Interviewer: The target is 50S ribosomal protein L17 from Coriobacteriales.
Target sequence: MRHQKKRGMKLGTDASHTKAMKKSLVAALLANDRIKTTLPRAKAIRGNVDRVITWAKKGDLHSRRLAIAAVGDKEIVREVFEKAEQGMWADRNGGYTRIMKLGPRKGDNAEIAIIELVNEPVKKAAAPTKVEPVAEKAEDAE
Starting nanobody, numbered sequentially along the chain: DVQLQASGGGSVQAGGSLRLSCVASQNPSGYDFGGWYRQVPGSQRERVALIIFDIEMTAGSVEGRFTISRDNAKNSIYLQMNNLKPEDSAVYYCRAHEGTTYWGQGTQVTVSS

The predicted pose of the binder on its target:
Amino acid sequence: MRHQKKRGMKLGTDASHTKAMKKSLVAALLANDRIKTTLPRAKAIRGNVDRVITWAKKGDLHSRRLAIAAVGDKEIVREVFEKAEQGMWADRNGGYTRIMKLGPRKGDNAEIAIIELVNEPVKKAAAPTKVEPVAEKAEDAE
Amino acid sequence: DVQLQASGGGSVQAGGSLRLSCVASQNPSGYDFGGWYRQVPGSQRERVALIIFDIEMTAGSVEGRFTISRDNAKNSIYLQMNNLKPEDSAVYYCRAHEGTTYWGQGTQVTVSS
């Protein structure tokens, strides 16, 4: 069977439309901390969200400009950068989102999920900490 | 250039209802990423309701009282606000996102007890 693709009529529009939709989902998640969508859409944006938060943890002007381009909203980016400065994700290296599956929706059986930002610090009260990296990093900074 | 125009605000007594409307000058992806936010002076803007594709969400503080809806033929989203409380007094903004964020100019809602 031959594929009946709309390639010739929508080739550039389809790619731009997909990129714009992922950008809008990222903005929605960052603006609302938590959104409900289909599972494939939630999974598709995890990497993009992680990248924005990684830029927020760097906190410099170049990272801010990259984040604004990725999100399309200066106010959302400002808020994310403020949260990172306050240490919200300081204990993490990636994994800034959590997905909770809600199961198939009635009607079309679409797999629905909640994707949310992890916004609590990692609490590790029992494990001895390796504070030696602080000393090494302080000497590197010098 | 997309412009959002919010309307339907006003003064109402507690327990009353209002319906806000937001019309877009151009269709921002059929309002697949639309919403209503509100702001009281001196506070951060608070989300009230969202539409993300075919899924609608409302904030817990207005659950059961406010309903977001969409009419794609009119390039519009709506916020039906029932059982209004003085705490709901704010400037309400509609929002859409397509490549970038678009905000309406806001409409004042004032609920007197």
Every structure and outcome discussed here is computed by structure prediction, and none has been tested at the bench.

Interviewer: The first round is F33→L/L50→F/F53→L. In the binder's CDR1, F33 packs against target S24 and L25; in CDR2, L50 rests on target N32 and F53 on target M21 and R41. Does the trio improve predicted complementarity with the target?

Designer: No, predicted binding worsens, and by a wide margin. The model finds no believable placement for this variant, so its new contacts can't be read. All three substitutions swap one greasy side chain for another, so altered size and shape are the likelier trouble, but the round can't say at which position. The baseline stays.

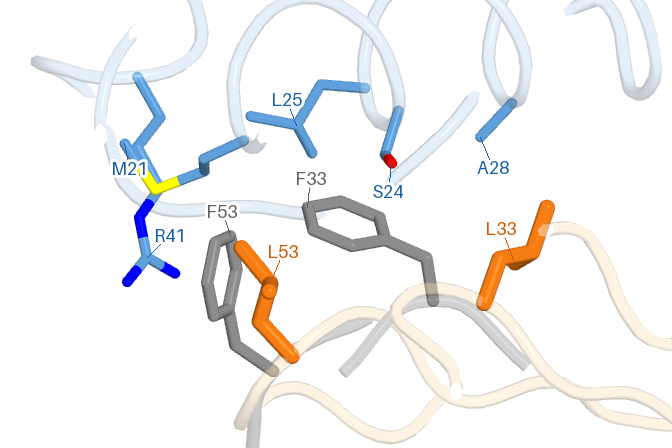
Binder substitutions F53→L and F33→L, with old side chains in gray, new ones in orange, and target residues M21, S24, L25, A28 and R41 in blue. The close-ups each come from a single predicted structure, whose polar contacts are dashed; the description keeps to bonds found in a majority of the models.

Interviewer: Next, F53→L/D54→N/T100→G on the same baseline. F53 covers target M21 and R41, D54 forms a salt bridge with target R105 close to like-charged D108, and T100 in CDR3 hydrogen-bonds to the backbone of target G72. For my report, in short: what is the expected effect on binding?

Designer: Expected to have no real effect, so the baseline is kept. L53 packs on target M21 and L25, uncharged N54 has no steady partner, and G100, lacking a side chain, only grazes G72 and D73. The binder also shifts, and its D32 gains a hydrogen bond to target S24, which may offset some of the losses.

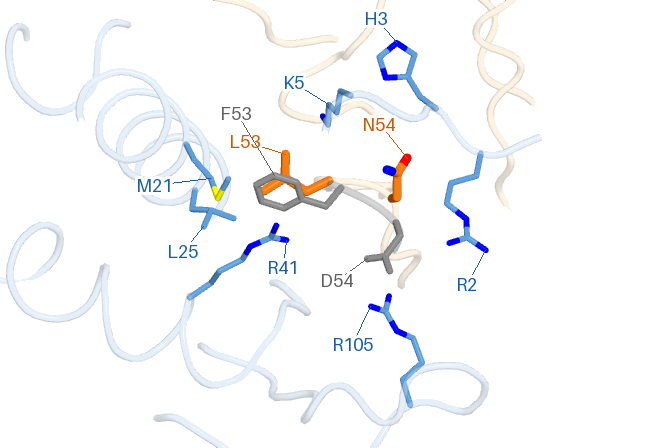
Binder substitutions F53→L and D54→N beside target residues R2, H3, K5, M21, L25, R41 and R105.

Interviewer: F53→H alone, then, replacing the phenylalanine that sits on target M21 and R41. Which direction does predicted binding move?

Designer: Nowhere; it stays flat in the prediction, and the baseline is unchanged. H53 still packs on both target residues and adds a hydrogen bond to R41. Histidine is also a flat ring, so it probably fills much the same space, with the polar gain balancing a less greasy surface.

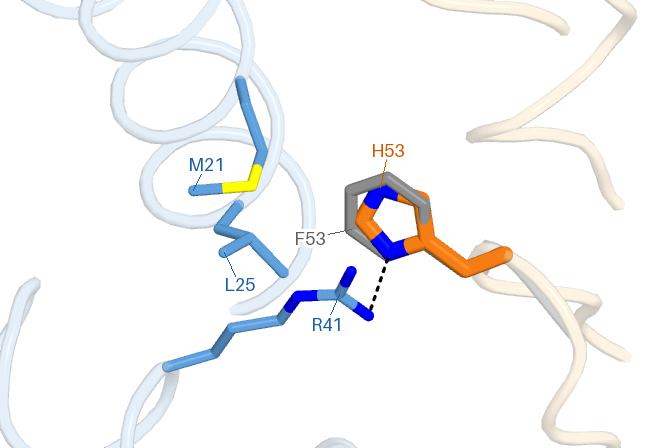
Binder substitution F53→H near target residues M21, L25 and R41.

Interviewer: The same position again, F53→A, with the same M21 and R41 contacts at stake. Does the model say this improves the binder's affinity for the target?

Designer: No, predicted affinity drops, so the baseline remains. A53 hardly reaches target R41 and no longer covers M21. Nearby, F33 loses target L25 and T100 loses its hydrogen bond to G72. Alanine is probably too small to cover this patch.

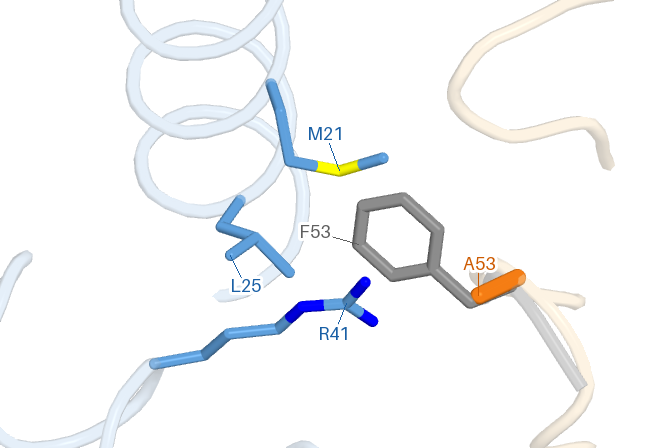
Binder substitution F53→A near target residues M21, L25 and R41.

Interviewer: Now F33→N, in CDR1, where the phenylalanine packs on target S24 and L25. For predicted binding, is the variant an upgrade or a downgrade?

Designer: Neither; it's predicted to be a sideways move, and the baseline stands. N33 makes only glancing contact with target S24 and A28. Around it, the binder's D32 gains a hydrogen bond to S24 while H97 loses one to the same residue, and F53 moves from R41 onto S24. That rearrangement may make up for the smaller, polar side chain.

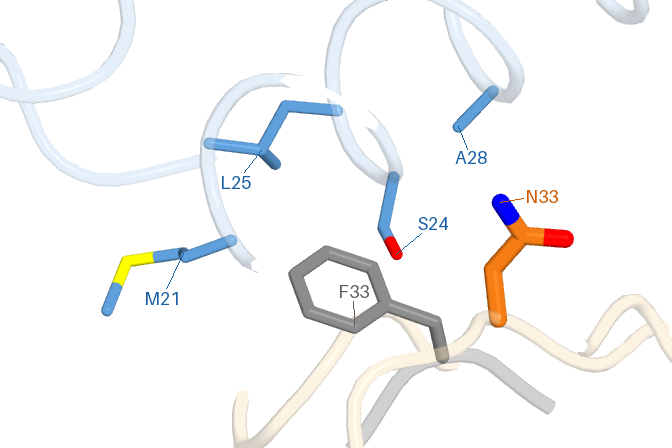
Binder substitution F33→N near target residues M21, S24, L25 and A28.

Interviewer: I52→T is next. The CDR2 isoleucine packs on target I35. Does the substitution improve modelled complementarity there?

Designer: No, predicted binding is unchanged, and so is the baseline. T52 touches target L25, A28, I35 and K36 only lightly. F33 moves from target S24 and L25 to A27, while D32 picks up a hydrogen bond to S24. Threonine is close to isoleucine in size, which may be why the site tolerates it.

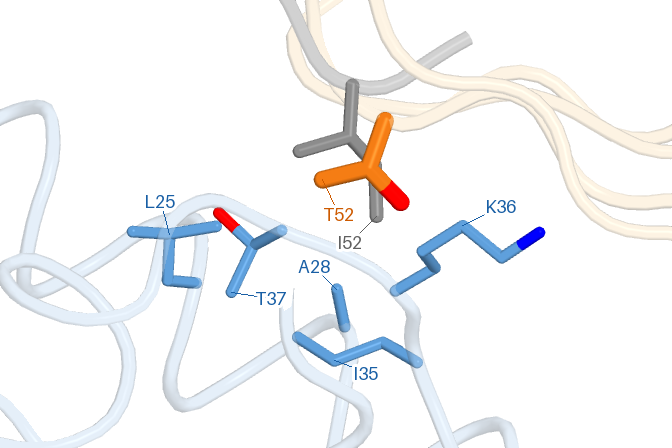
Binder substitution I52→T near target residues L25, A28, I35, K36 and T37.

Interviewer: Turning to CDR3: H97→Y. The histidine packs on target K23, S24 and A27, and hydrogen-bonds to S24 and to the backbone of V71. In brief, what is the expected effect on binding?

Designer: Expected to enhance binding, so H97→Y becomes the new baseline. Y97 keeps its packing on target S24 and A27 and its bond to the V71 backbone, but gives up K23 and the bond to S24. D32 now hydrogen-bonds to S24 instead, and F33 packs on A27. The larger aromatic ring may suit this helix surface better, though the contact changes alone don't prove it.

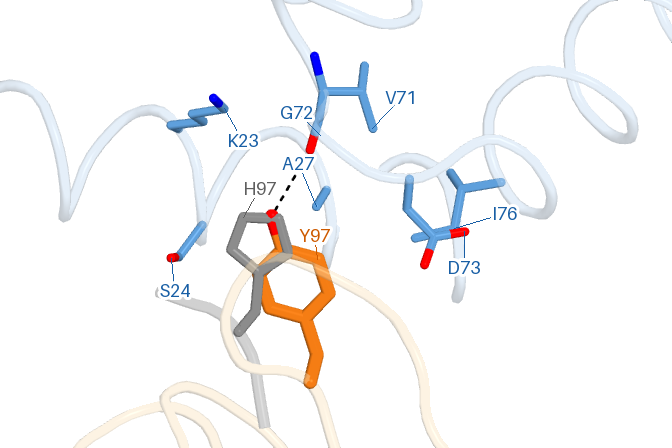
Binder substitution H97→Y near target residues K23, S24, A27, V71, G72, D73 and I76.

Interviewer: On that new baseline, I55→D. The CDR2 isoleucine packs on target K36 and T37. Which way does predicted binding go?

Designer: It stays level, by prediction, and the baseline holds. D55 packs on target K36 and forms a salt bridge with R105, but neighboring D54 loses its own salt bridge with R105. One acid seems simply to take over the other's partner, which would explain the lack of net gain.

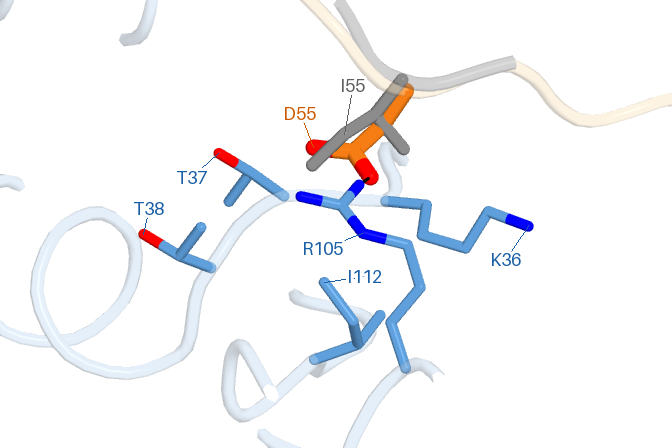
Binder substitution I55→D near target residues K36, T37, T38, R105 and I112.

Interviewer: A triple: Y31→D/L50→V/T100→N. Y31 in CDR1 has no steady target contact, L50 packs on target N32, and T100 lies lightly against target G72 and D73. Is the predicted affinity any better?

Designer: No, predicted affinity drops, and the baseline is retained. D31 still touches nothing steadily and N100 sits much as T100 did, but V50 barely meets target N32. The shorter valine is a plausible contributor, though the three effects aren't separated.

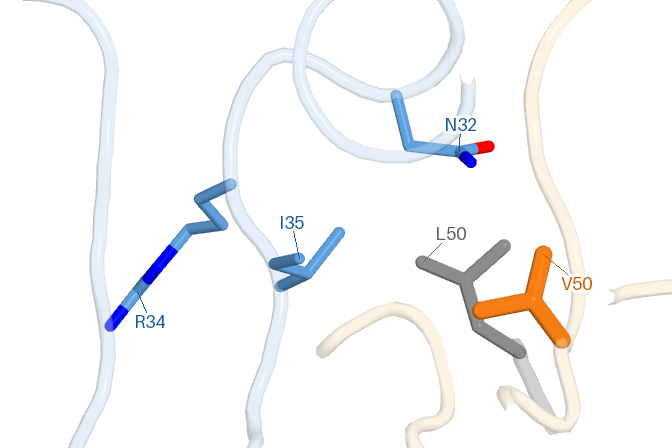
Binder substitution L50→V near target residues N32, R34 and I35.

Interviewer: Then F33→Y/I55→G/R95→W. In the current baseline, F33 packs on target A27 and A28, I55 on target K36 and T37, and R95 in CDR3 brushes target A31 and N32. Upgrade or downgrade, as predicted?

Designer: A downgrade, and a large one in the prediction; the baseline survives. The model doesn't settle on a trustworthy arrangement, so no new contacts can be described. Glycine removes a packing side chain and tryptophan adds bulk, and either could hurt, but the combination hides which matters.

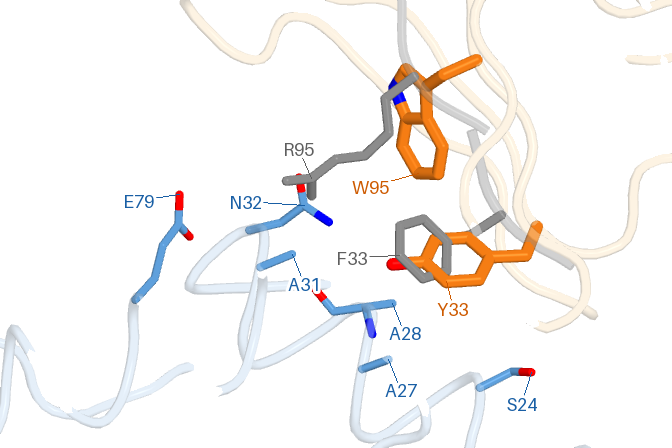
Binder substitutions F33→Y and R95→W near target residues S24, A27, A28, A31, N32 and E79.

Interviewer: Another triple, F33→W/L50→N/I52→E. F33 packs on target A27 and A28, L50 on N32, and I52 on I35. Does the modelled fit to the target improve?

Designer: No, predicted binding worsens severely, and the baseline stays put. Again there's no dependable placement to read contacts from. A charged glutamate facing greasy I35 is a likely problem, but the other two substitutions could share the blame.

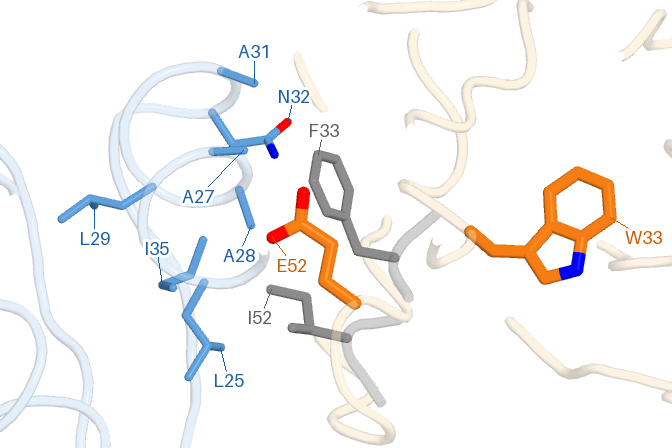
Binder substitutions F33→W and I52→E, with the variant laid onto the earlier design's pose, near target residues L25, A27, A28, L29, A31, N32 and I35.

Interviewer: I52→L changes only the residue resting on target I35. What effect on binding is expected, in a line?

Designer: Expected to diminish binding, so the baseline isn't replaced. L52 actually packs on more of the target, reaching L25 and A28 as well as I35, so the contacts don't explain the loss. Leucine's different shape may fit less well.

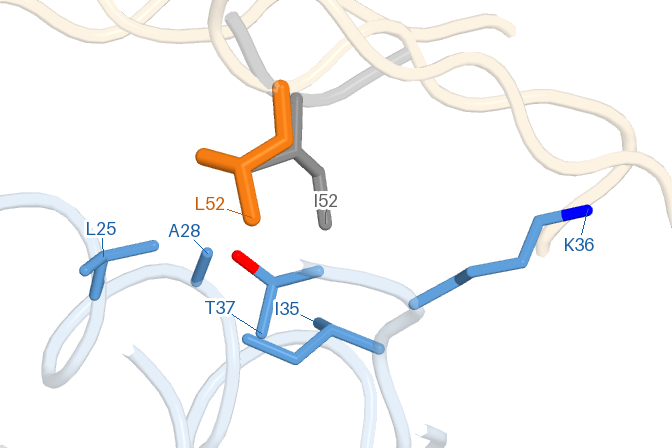
Binder substitution I52→L near target residues L25, A28, I35, K36 and T37.

Interviewer: M57→D, at the far end of CDR2. The methionine packs on target R34, I35 and K36. Which direction does predicted binding take?

Designer: Neither; it's predicted to hold steady, with the baseline unchanged. D57 packs on target K36 and forms a salt bridge with it, but the binder's R47 loses a hydrogen bond to the backbone of N32. The added charge pairing may be offset by that loss and the reduced packing.

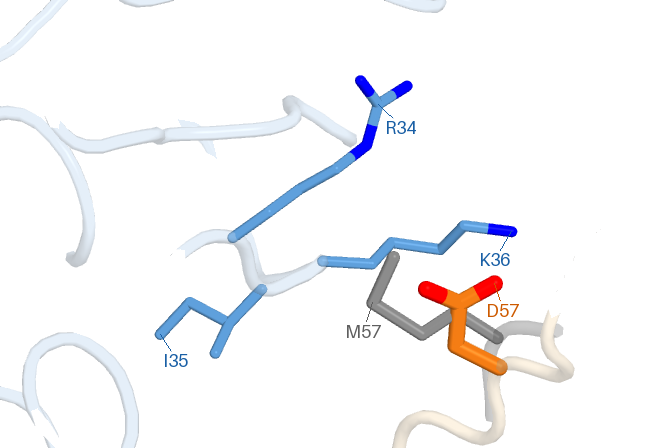
Binder substitution M57→D near target residues R34, I35 and K36.

Interviewer: R95→S removes the CDR3 arginine that lies lightly against target A31 and N32. Does predicted affinity improve?

Designer: No, predicted affinity drops, and the baseline carries on. S95 has no steady target contact, and the whole binder shifts. R47 loses its bond to the N32 backbone and W103 its hydrogen bond to target E75, while F33 gains packing on S24. The short serine probably can't do the arginine's job, even though that job looks modest.

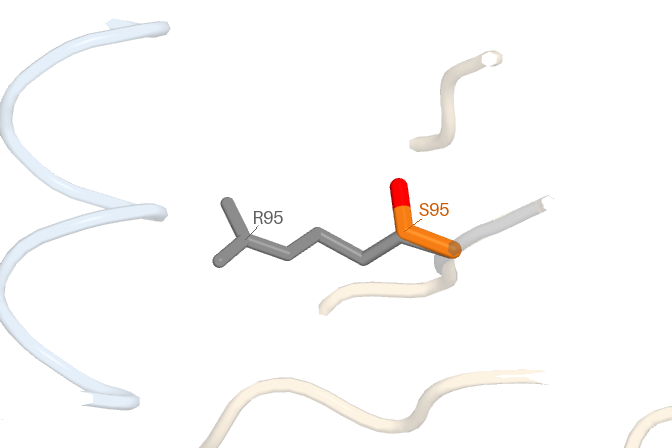
Binder substitution R95→S, with the old binder laid onto the new pose and no target residue close enough to be drawn.

Interviewer: Now D54→E/M57→D/T101→S. D54 has salt bridges with target R41 and R105, M57 packs on target R34, I35 and K36, and T101 hydrogen-bonds to target D73 through both backbone and side chain. Is the variant predicted to be an upgrade or a downgrade?

Designer: An upgrade, by prediction, and this triple becomes the new baseline. E54 keeps both salt bridges and also packs on R105, D57 pairs with K36, and S101 keeps both bonds to D73. R47 loses its bond to the N32 backbone. Since M57→D alone is neutral, the gain probably needs D54→E, T101→S or the combination; glutamate's extra length is one plausible source.

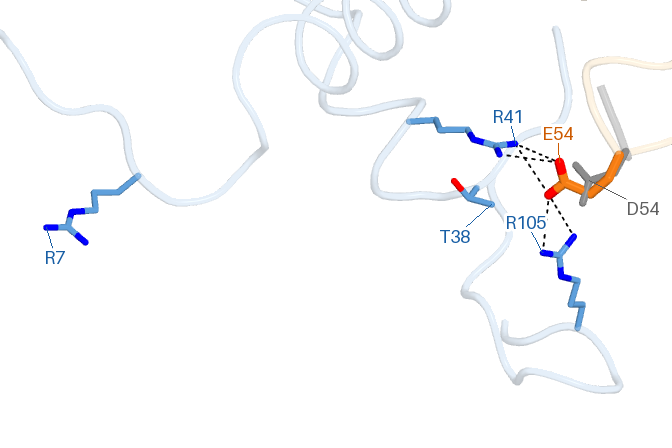
Binder substitution D54→E near target residues R7, T38, R41 and R105.

Interviewer: On the updated baseline, F33→I. The phenylalanine packs on target A27 and A28. Does the substitution improve predicted complementarity?

Designer: No, predicted binding worsens, so the baseline is untouched. I33 packs on target S24 and L25 instead. D32 loses its contacts with S24, and Y97 exchanges its bond to the V71 backbone for one to N32. Losing the aromatic ring may unsettle these neighbors.

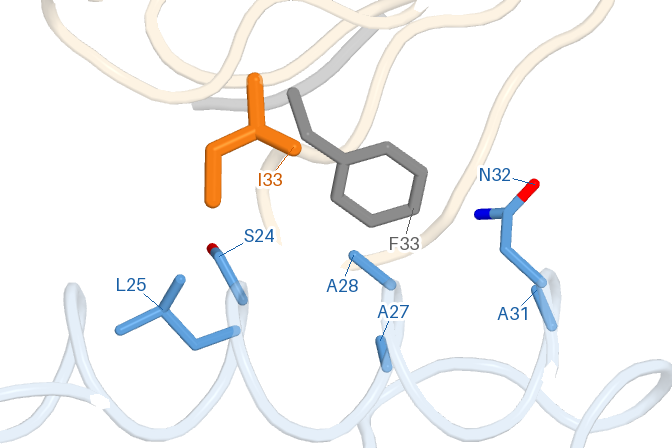
Binder substitution F33→I near target residues S24, L25, A27, A28, A31 and N32.

Interviewer: And T100→V, where the threonine hydrogen-bonds to the backbone of target G72. What is the expected effect, briefly?

Designer: Expected to have no effect, so the baseline stays. V100 merely grazes target D73, and its side chain can't hydrogen-bond. That bond to G72 therefore seems to contribute little.

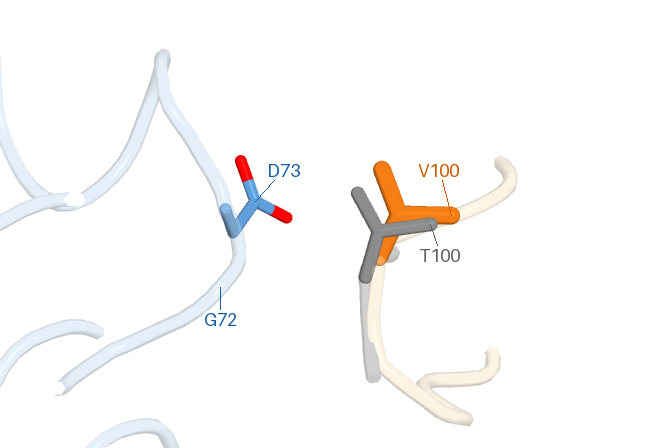
Binder substitution T100→V near target residues G72 and D73.

Interviewer: Which design is the overall best?

Designer: The one carrying H97→Y/D54→E/M57→D/T101→S, predicted to bind far better than the start.
Final sequence: DVQLQASGGGSVQAGGSLRLSCVASQNPSGYDFGGWYRQVPGSQRERVALIIFEIEDTAGSVEGRFTISRDNAKNSIYLQMNNLKPEDSAVYYCRAYEGTSYWGQGTQVTVSS

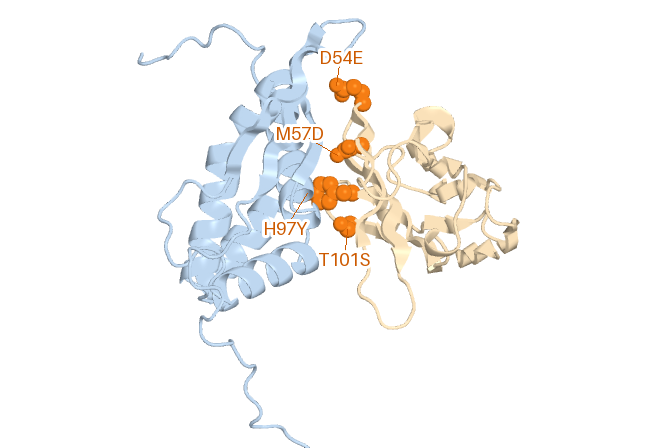
The whole final complex, with the target in pale blue, the binder in pale orange, and side chains that differ from the start shown as orange spheres.

Interviewer: What does this target want from a binder?

Designer: The predictions favor greasy and aromatic side chains against the target's helix and neighboring strand, with acids reaching its basic residues. At 97, tyrosine is preferred over histidine beside S24 and A27. Position 53 needs enough bulk to cover M21: phenylalanine and histidine serve equally, alanine is too small, and leucine is tolerated in one combination.

At 52, keep isoleucine or threonine near I35; leucine is predicted to be worse, and glutamate appears only in a failing combination. At 33, phenylalanine is the safe choice, since isoleucine costs binding, though asparagine is neutral in the starting design. Leucine at 50 is also best kept: every round that changes it loses, but always alongside other substitutions.

For charge, an acid at 54 suits R41 and R105, with glutamate promising but not isolated. Aspartate at 57 can pair with K36, yet is neutral alone. Adding an acid at 55 merely competes for R105. Keep R95, as serine there is predicted to weaken binding. Serine at 101 preserves the bonds to D73, while position 100 tolerates valine. Above all, avoid trimming the side chain at 53 and avoid changing several packing residues at once.